The target was protein YffB from Gammaproteobacteria.

Target sequence: MTTTLYGIKNCDTVKKARKWLEENTIDYTFHDFRVDGINADMITGWLQQQPVEKLVNKRSTTWKQLSDDDKNNLSDTSAISLCVAHETLVKRPVLDHNGDIHLGFKAADYTAIFGK

Starting antibody Fv, with heavy (HC) and light (LC) chains each numbered sequentially: VH: QVQLVESGGGVVRPGRSLRLSCAASGFTSRFAQMNWVRQAPGKGLEWVAYIWILLGTIYYRDSVKGRFTISRDDSKNTLYLQMNSLRTEDTAVYYCARFDPPEDPSNENETYTAVWGLGTTVTVSS VL: DIVMTQSPLSLSVTPGEPASISCRSSQSLVSDDGYTYLDWYLQKPGHSPQLLIYLVSDRASGVPDRFSGSGSGTEYTLKISRVEAEDVGVYYCMQSSHDSYTFGQGTKLEIK

Predicted starting complex, target first:
Amino acid sequence: MTTTLYGIKNCDTVKKARKWLEENTIDYTFHDFRVDGINADMITGWLQQQPVEKLVNKRSTTWKQLSDDDKNNLSDTSAISLCVAHETLVKRPVLDHNGDIHLGFKAADYTAIFGK
Amino acid sequence: QVQLVESGGGVVRPGRSLRLSCAASGFTSRFAQMNWVRQAPGKGLEWVAYIWILLGTIYYRDSVKGRFTISRDDSKNTLYLQMNSLRTEDTAVYYCARFDPPEDPSNENETYTAVWGLGTTVTVSS
Amino acid sequence: DIVMTQSPLSLSVTPGEPASISCRSSQSLVSDDGYTYLDWYLQKPGHSPQLLIYLVSDRASGVPDRFSGSGSGTEYTLKISRVEAEDVGVYYCMQSSHDSYTFGQGTKLEIK
């Protein structure tokens, strides 16, 4: 039974998720992409449960810099490469709770996930 | 604090070339966008070209496409605009501008900033 | 290219009174990321442009709260609640929602 939260330490939604987990006394490991790394195996694994359209953070400035070709031709393969190269393209936080992958943070969603 | 200093302007005849430089002091974020914007005498602002730092994506206004080339020398922290086949309608003050969007606009505590140089004057006349 | 049309092109205001400048785009400025990249700049006489407002309504650092922006779709407004002498200059709206960036024609603000 494991809970891992992935993200970037200073991201607002990641901070809100960590605060919720700590206030609800949930044991978890935090994986900071910028400290602990990001690799293709992580992204590939998350894509088994989550579509590329939800995993890729289109609200990042890195997304705005992509050419129209890259945006229009986004695939699982290209998303893996882009997210590994540019961690801000990953929708944050990623919650791995007992192998189940959840994207983003809403308190109501976490309440349901953890039975609170 | 970031400072942008343009140089390379001058008076040239139509059909000639000039290269503008924009020297940046201080740190340039990998999320920044470097821009050339011009202003003809007595006229408004007109965007010319940009380059994104991280991915290197480049775009030009249609009227300069094929004649102007934007580039960077990272080792000198300097932006360039190579202007070929100059026309009288290219006469303007040319500003270098750095647009600094937040790395993720969804973060509420991050802001968008912009820094402009003082400009360099290009006059194309016969 | 996206055409940005400002109104009025010239504005004469008594100090302490409000001012309003409108900007209309020929197409929607809502980008594929859901943001609207509509900025307002002020160019004071003899100076380079300076950013006032970004993302329609967010004030840039150091910009007084008497400046506010609003709008959506193709219609945008910059308001100054109480005009001061230091507000003189030419105001530009600018869009960067599309790959080709465009400015409005500018609105010159003067003190009566």
């Amino acid at each position: 039974m494991t809970t891992t939260l992935y993200g970037i330490k200073n991201c607002d939604t990641v901070k809100k998720a960590r605060k919720w987990l700590e206030e609800n006394t949930i044991d978890y490991t935090f994986h900071d992409f910028r400290v602990d790394g990001i690799n293709a195996d992580m992204i590939t694994g998350w894509l088994q449960q989550q579509p590329v359209e939800k995993l890729v953070n289109k609200r990042s400035t890195t997304w705005k810099q992509l050419s129209d070709d890259d945006k229009n031709n986004l695939s699982d393969t290209s998303a893996i490469s882009l997210c590994v190269a540019h961690e801000t393209l990953v929708k944050r936080p990623v919650l791995d709770h007992n192998g189940d992958i959840h994207l983003g943070f809403k308190a109501a969603d976490y309440t349901a996930i953890f039975g609170k | 604090q970031v400072q942008l200093v343009e140089s390379g302007g001058g008076v040239v005849r139509p059909g000639r070339s000039l290269r503008l430089s924009c020297a940046a002091s201080g740190f340039t974020s990998r999320f920044a966008q470097m821009n050339w914007v011009r202003q003809a005498p007595g006229k408004g602002l007109e965007w010319v070209a940009y380059i994104w730092i991280l991915l290197g994506t480049i775009y030009y206004r249609d009227s300069v496409k094929g004649r102007f080339t934007i580039s960077r020398d990272d080792s000198k922290n300097t932006l360039y605009l190579q202007m070929n086949s100059l026309r009288t309608e290219d006469t303007a003050v040319y500003y270098c501008a750095r647009f600094d969007p937040p790395e993720d606009p969804s973060n509420e505590n991050e802001t968008y900033t912009a820094v402009w140089g003082l400009g360099t004057t290009v006059t194309v006349s016969s | 290219d996206i055409v940005m049309t400002q109104s009025p092109l010239s504005l004469s205001v008594t100090p302490g009174e409000p001012a309003s400048i409108s900007c209309r785009s020929s197409q929607s400025l809502v980008s594929d990321d859901g943001y609207t990249y509509l900025d307002w700049y002020l160019q004071k006489p003899g100076h380079s442009p300076q950013l006032l407002i970004y993302l329609v309504s967010d004030r840039a650092s150091g910009v007084p709260d008497r400046f506010s922006g609003s709008g959506s779709g193709t219609e945008y407004t910059l308001k100054i609640s109480r005009v001061e002498a230091e507000d003189v200059g030419v105001y530009y709206c600018m869009q960067s929602s599309h790959d080709s960036y465009t400015f409005g024609q500018g609105t010159k603000l003067e003190i009566k």

All structures were modeled and all binding outcomes predicted from them, rather than measured.

In step 1, the predicted interface with HC Trp52Tyr and HC Asp104Val was worse than that of the starting baseline. The tryptophan had lain against target Thr61, Lys64 and Gln65, while the aspartate had hydrogen-bonded to target Asn57 and paired with Arg92. Valine could supply neither polar interaction, but the variant could not be placed reliably, so its contacts remained unknown.

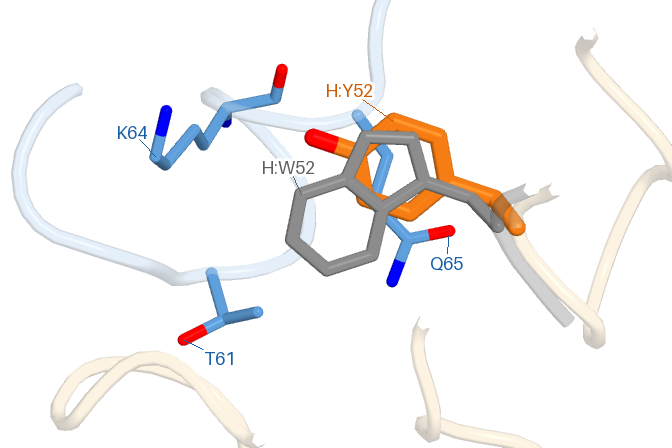
HC Trp52Tyr overlaid on the earlier pose, with the old side chain gray, the new one orange, and target Thr61, Lys64 and Gln65 blue. Only one of the repeated predictions is pictured each time, with dashes for its possible hydrogen bonds; the description keeps to bonds found in a majority of the models.

With HC Arg30Glu and LC Asp32Asn in step 2, predicted affinity rose sharply. HC Arg30 had paired with target Glu87 but sat near the like-charged Arg34; glutamate formed a salt bridge with that arginine instead. LC Asn32 gave up a salt bridge to target Lys71, and HC Glu103 switched from target Arg34 to Arg92, replacing HC Asp104 there. Turning repulsion into attraction plausibly helped, although neither mutation was tested alone. Both entered the baseline.

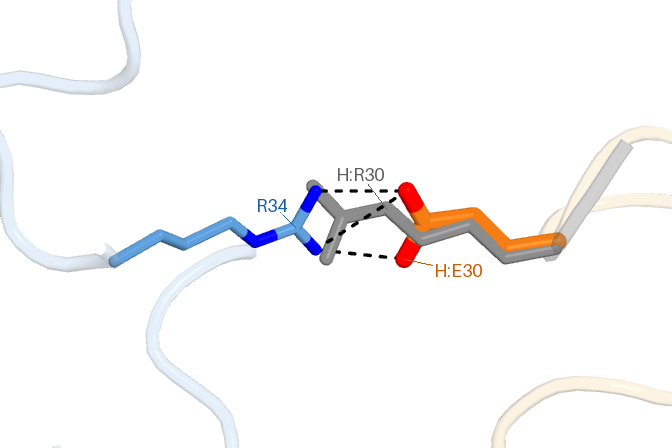
HC Arg30Glu beside target Arg34, with the old binder overlaid on the new pose.

Step 3, HC Leu54Tyr with LC Asp99Gly, was predicted to be a large setback. Tyrosine kept leucine's contact with target Thr62, and glycine removed a negative charge near target Asp68. These contacts did not explain the loss.

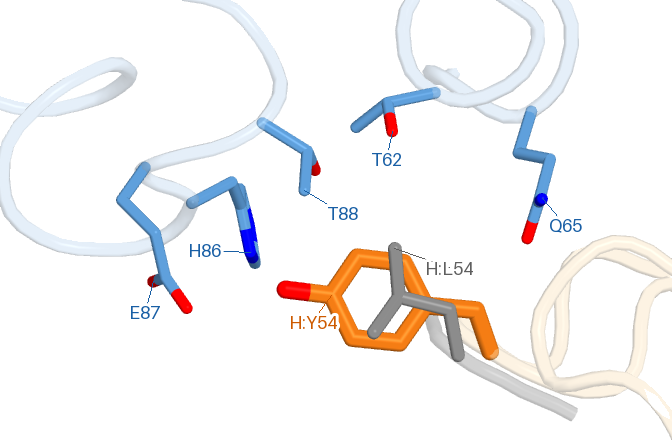
HC Leu54Tyr near target Thr62, Gln65 and His86.

Step 4 combined HC Phe31Leu and HC Asn109Tyr, and modeled binding was far looser than the baseline's. Phenylalanine had rested against target Thr88, whereas leucine only grazed Thr61, Thr62 and Gln65. The tyrosine reached target Asp12 and Lys16, where asparagine had made no lasting contact, but perhaps could not compensate for the lost aromatic packing.

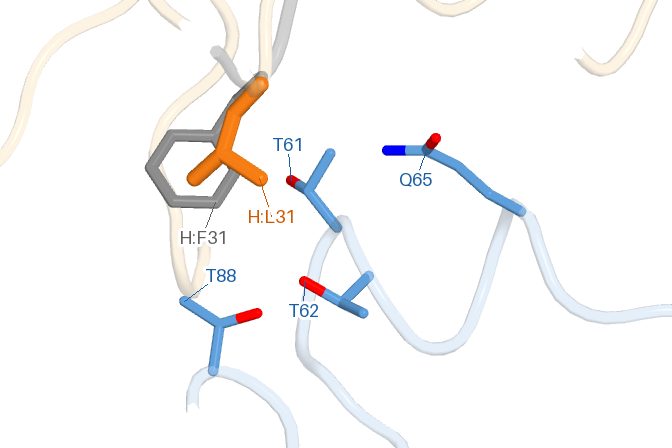
HC Phe31Leu among target Thr61, Thr62, Gln65 and Thr88.

In step 5, HC Trp52Asn and LC Asn32Tyr greatly lowered predicted binding. Tryptophan's broad contact shrank to a slight touch on target Thr61, and LC Tyr32, like its predecessor, only skimmed the target. The binder shifted, and HC Leu55 lost its backbone hydrogen bond to target Gln65, suggesting that the large ring had steadied the loop.

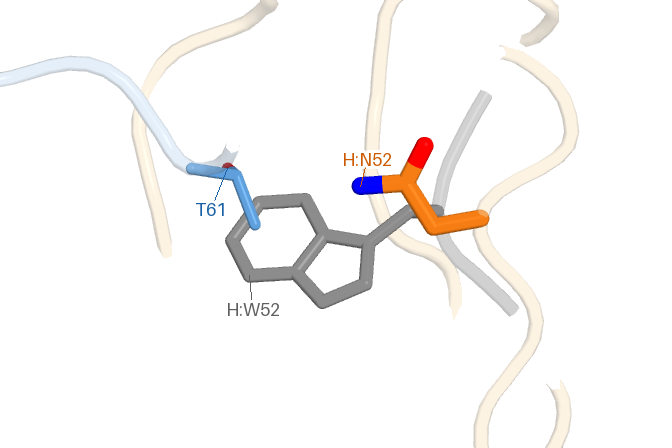
HC Trp52Asn beside target Thr61, with the old binder overlaid on the new pose.

For HC Trp52Leu and LC Ser96Gln in step 6, the computed interface was far worse than the baseline's. Leucine retained only the packing against target Gln65, and LC Gln96 lost serine's backbone hydrogen bond to target Lys64. Hydrophobicity alone seemed a poor substitute for tryptophan's broad face, though either mutation could have contributed.

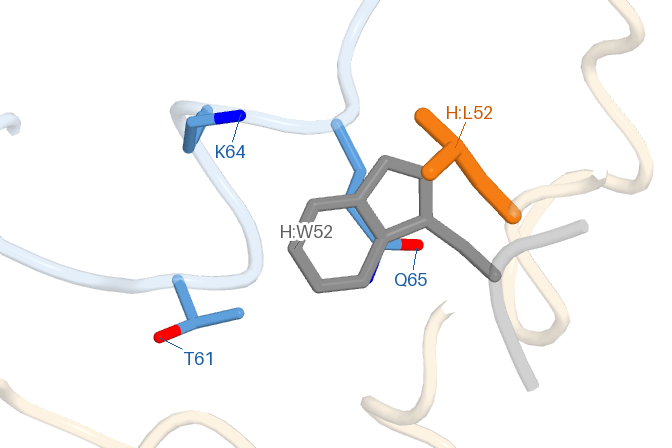
HC Trp52Leu beside target Thr61, Lys64 and Gln65.

With HC Asn109Gln and HC Glu110Pro in step 7, predicted affinity stayed about where it was. Neither new residue contacted the target consistently, and removing the glutamate's charge near target Asp12 brought no evident benefit. The step 2 baseline stood.

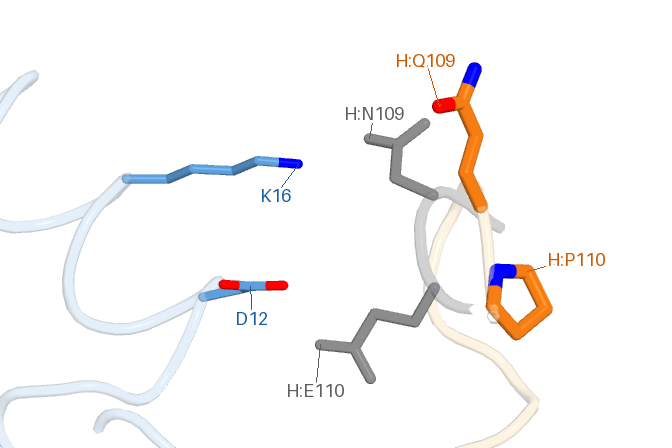
HC Asn109Gln and HC Glu110Pro with target Asp12 and Lys16.

Step 8, HC Glu103Ile with LC Tyr101Glu, was a large predicted setback. Isoleucine preserved backbone hydrogen bonding to target Thr61 but lost the salt bridge to Arg92, while LC Glu101 lost tyrosine's faint contact with target Lys64. Depriving the arginine of its acidic partner was a plausible cost.

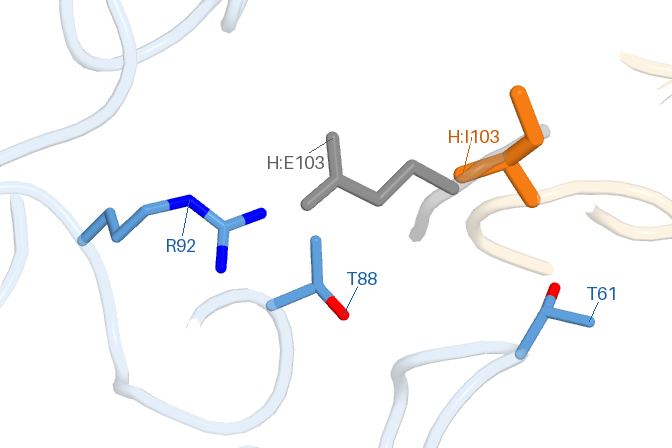
HC Glu103Ile near target Thr61, Thr88 and Arg92.

Step 9 paired HC Leu54Ser with HC Thr57Leu, giving looser modeled binding than the baseline. The first mutation removed packing against target Thr62, and the second removed a hydrogen bond to the backbone of target Gln65. The binder adopted a different pose, with the serine brushing target Lys19, so the original contacts may have helped orient it.

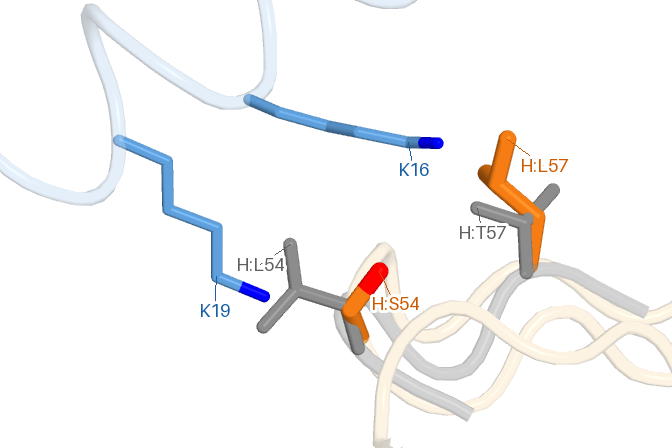
HC Leu54Ser and HC Thr57Leu with target Lys16 and Lys19, the old binder overlaid on the new pose.

In step 10, HC Ser106Leu and LC Tyr35Lys lowered predicted binding steeply. The leucine merely traded serine's glancing contact with target Arg59 for one with Lys91. LC Tyr35 had packed against target Arg59, which lysine scarcely reached. Replacing a ring with a positive charge beside arginine probably hurt.

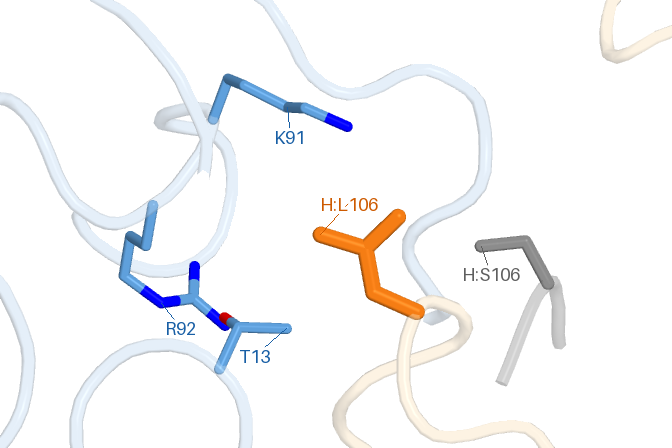
HC Ser106Leu with target Thr13, Lys91 and Arg92, the old binder overlaid on the new pose.

For HC Glu103Asp and LC Tyr37Ile in step 11, the predicted interface was better than the baseline's. The shorter acid kept both the backbone hydrogen bond to target Thr61 and the salt bridge to Arg92, and isoleucine still packed against target Lys64. HC Phe31 gained contact with target Thr61, and LC Asp33 with target Lys58, although both gains had also appeared in step 8. Smaller side chains may have improved the fit while preserving the charge pair. Both mutations were carried forward.

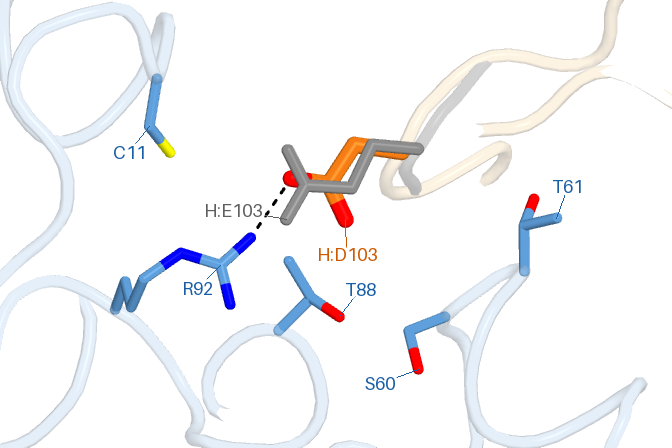
HC Glu103Asp near target Ser60, Thr61 and Arg92.

With HC Pro105Tyr and LC Asp33Gly in step 12, predicted affinity rose. Proline had contacted target Ser60; tyrosine covered Ser60, Thr61 and Lys64 and made a backbone-to-backbone hydrogen bond with Arg59. Replacing proline freed a backbone NH and added an aromatic surface, either of which could have helped. Glycine gave up most of the contact with target Lys58, while HC Asp104 gained a salt bridge to target Lys91. The pair joined the baseline.

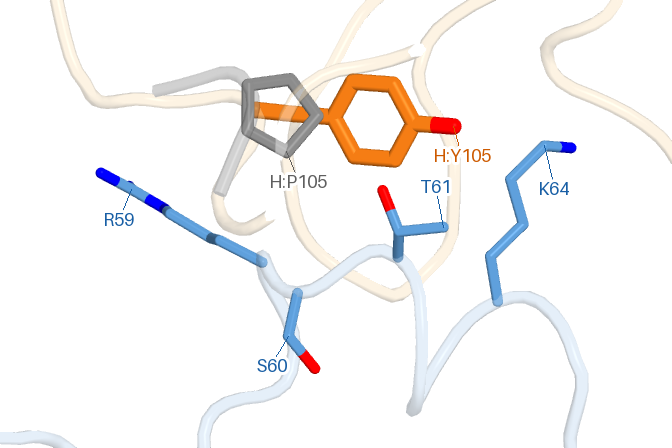
HC Pro105Tyr beside target Arg59, Ser60, Thr61 and Lys64.

Step 13, HC Ser106Tyr with LC Gly33Arg, was predicted to be a wash. Both positions had been marginal contacts. Now tyrosine engaged target Arg59, and arginine bonded to target Trp63 and Asp68. However, the arginine also approached positive target Lys71, HC Asp104 lost target Lys91 while gaining Arg59, and LC Tyr35 lost its packing there. Gains and losses apparently canceled, and neither mutation was kept.

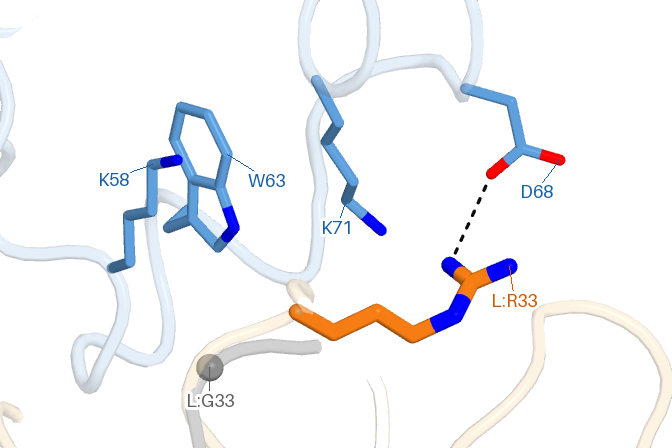
LC Gly33Arg among target Lys58, Trp63, Asp68 and Lys71.

Step 14 introduced HC Trp52Ser and LC Gly33Tyr, with far looser expected binding than the baseline. No dependable pose emerged, so the new contacts were unknown. Serine was presumably too small to replace tryptophan across target Thr61, Lys64 and Gln65.

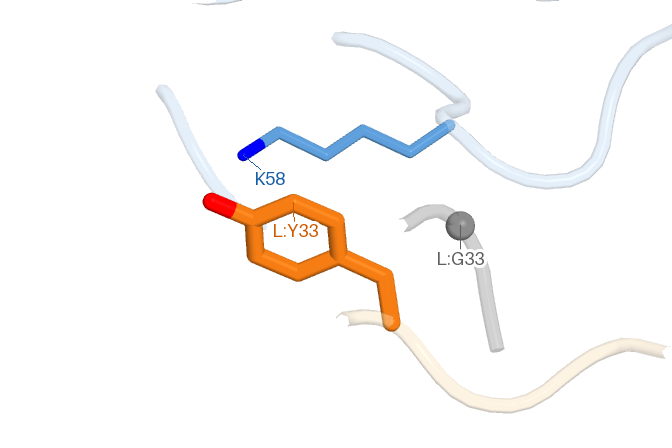
LC Gly33Tyr overlaid on the earlier pose, near target Lys58.

In step 15, HC Asp103Lys and LC His98Gln lowered predicted binding. Lysine kept the backbone hydrogen bond to target Thr61 but lost the salt bridge to Arg92, and HC Phe31 lost its contact with target Thr61. Glutamine, like histidine, only grazed target Lys64. As in step 8, the result suggested a preference for an acid at HC 103.

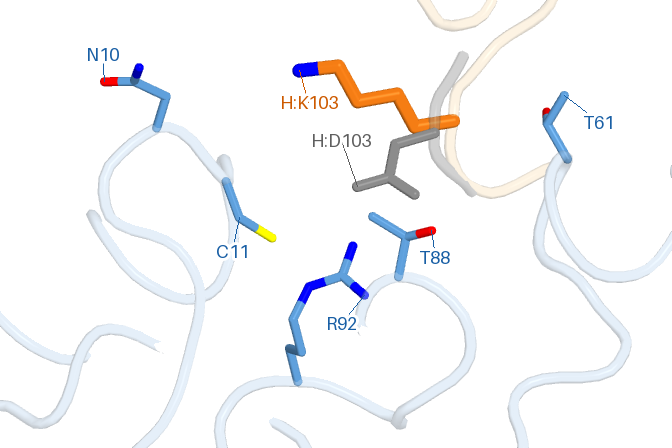
HC Asp103Lys near target Thr61, Thr88 and Arg92.

For HC Glu30Arg and LC Gly33Asn in step 16, the computed interface was far worse than the baseline's. The binder shifted: HC 30 exchanged target Arg34 for Glu23, and LC 33, formerly near target Lys58 and Arg59, made a backbone hydrogen bond to Arg92. HC Phe31 and HC Pro102 lost their contacts with target Thr61. Together with step 2, this suggested that the glutamate helped position the binder.

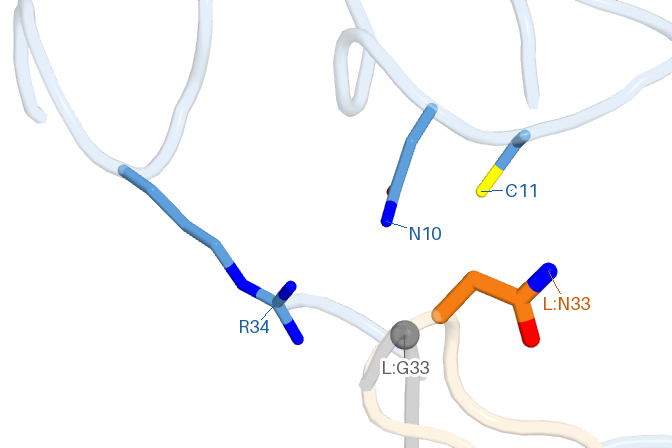
LC Gly33Asn with target Asn10, Cys11 and Arg34, the old binder overlaid on the new pose.

The best design was the step 12 baseline, predicted to bind far better than the start. It carried HC Arg30Glu, Glu103Asp and Pro105Tyr, with LC Asp32Asn, Asp33Gly and Tyr37Ile.

Final sequence: VH: QVQLVESGGGVVRPGRSLRLSCAASGFTSEFAQMNWVRQAPGKGLEWVAYIWILLGTIYYRDSVKGRFTISRDDSKNTLYLQMNSLRTEDTAVYYCARFDPPDDYSNENETYTAVWGLGTTVTVSS VL: DIVMTQSPLSLSVTPGEPASISCRSSQSLVSNGGYTILDWYLQKPGHSPQLLIYLVSDRASGVPDRFSGSGSGTEYTLKISRVEAEDVGVYYCMQSSHDSYTFGQGTKLEIK

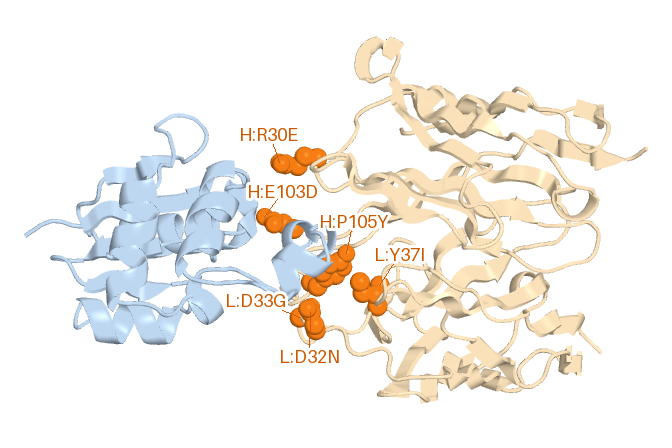
The final complex, with the target pale blue, the binder pale orange and the mutated side chains as orange spheres.

Because mutations came in pairs, individual preferences remained inferences. The predictions favored acids at HC 30, 103 and 104, facing target Arg34, Arg92 and Lys91. They also favored aromatic packing around the target helix spanning Thr61 to Gln65, supplied by HC Phe31, Tyr105 and especially Trp52, whose every replacement accompanied a loss. HC Leu54, HC Leu55, LC Tyr35 and LC Ile37 added packing, while the small polar HC Thr57 and LC Ser96 contributed hydrogen bonds. The changes to avoid were shrinking the aromatics at HC 31 and 52, placing positive charges opposite the target's arginines, and trading established contacts for peripheral ones.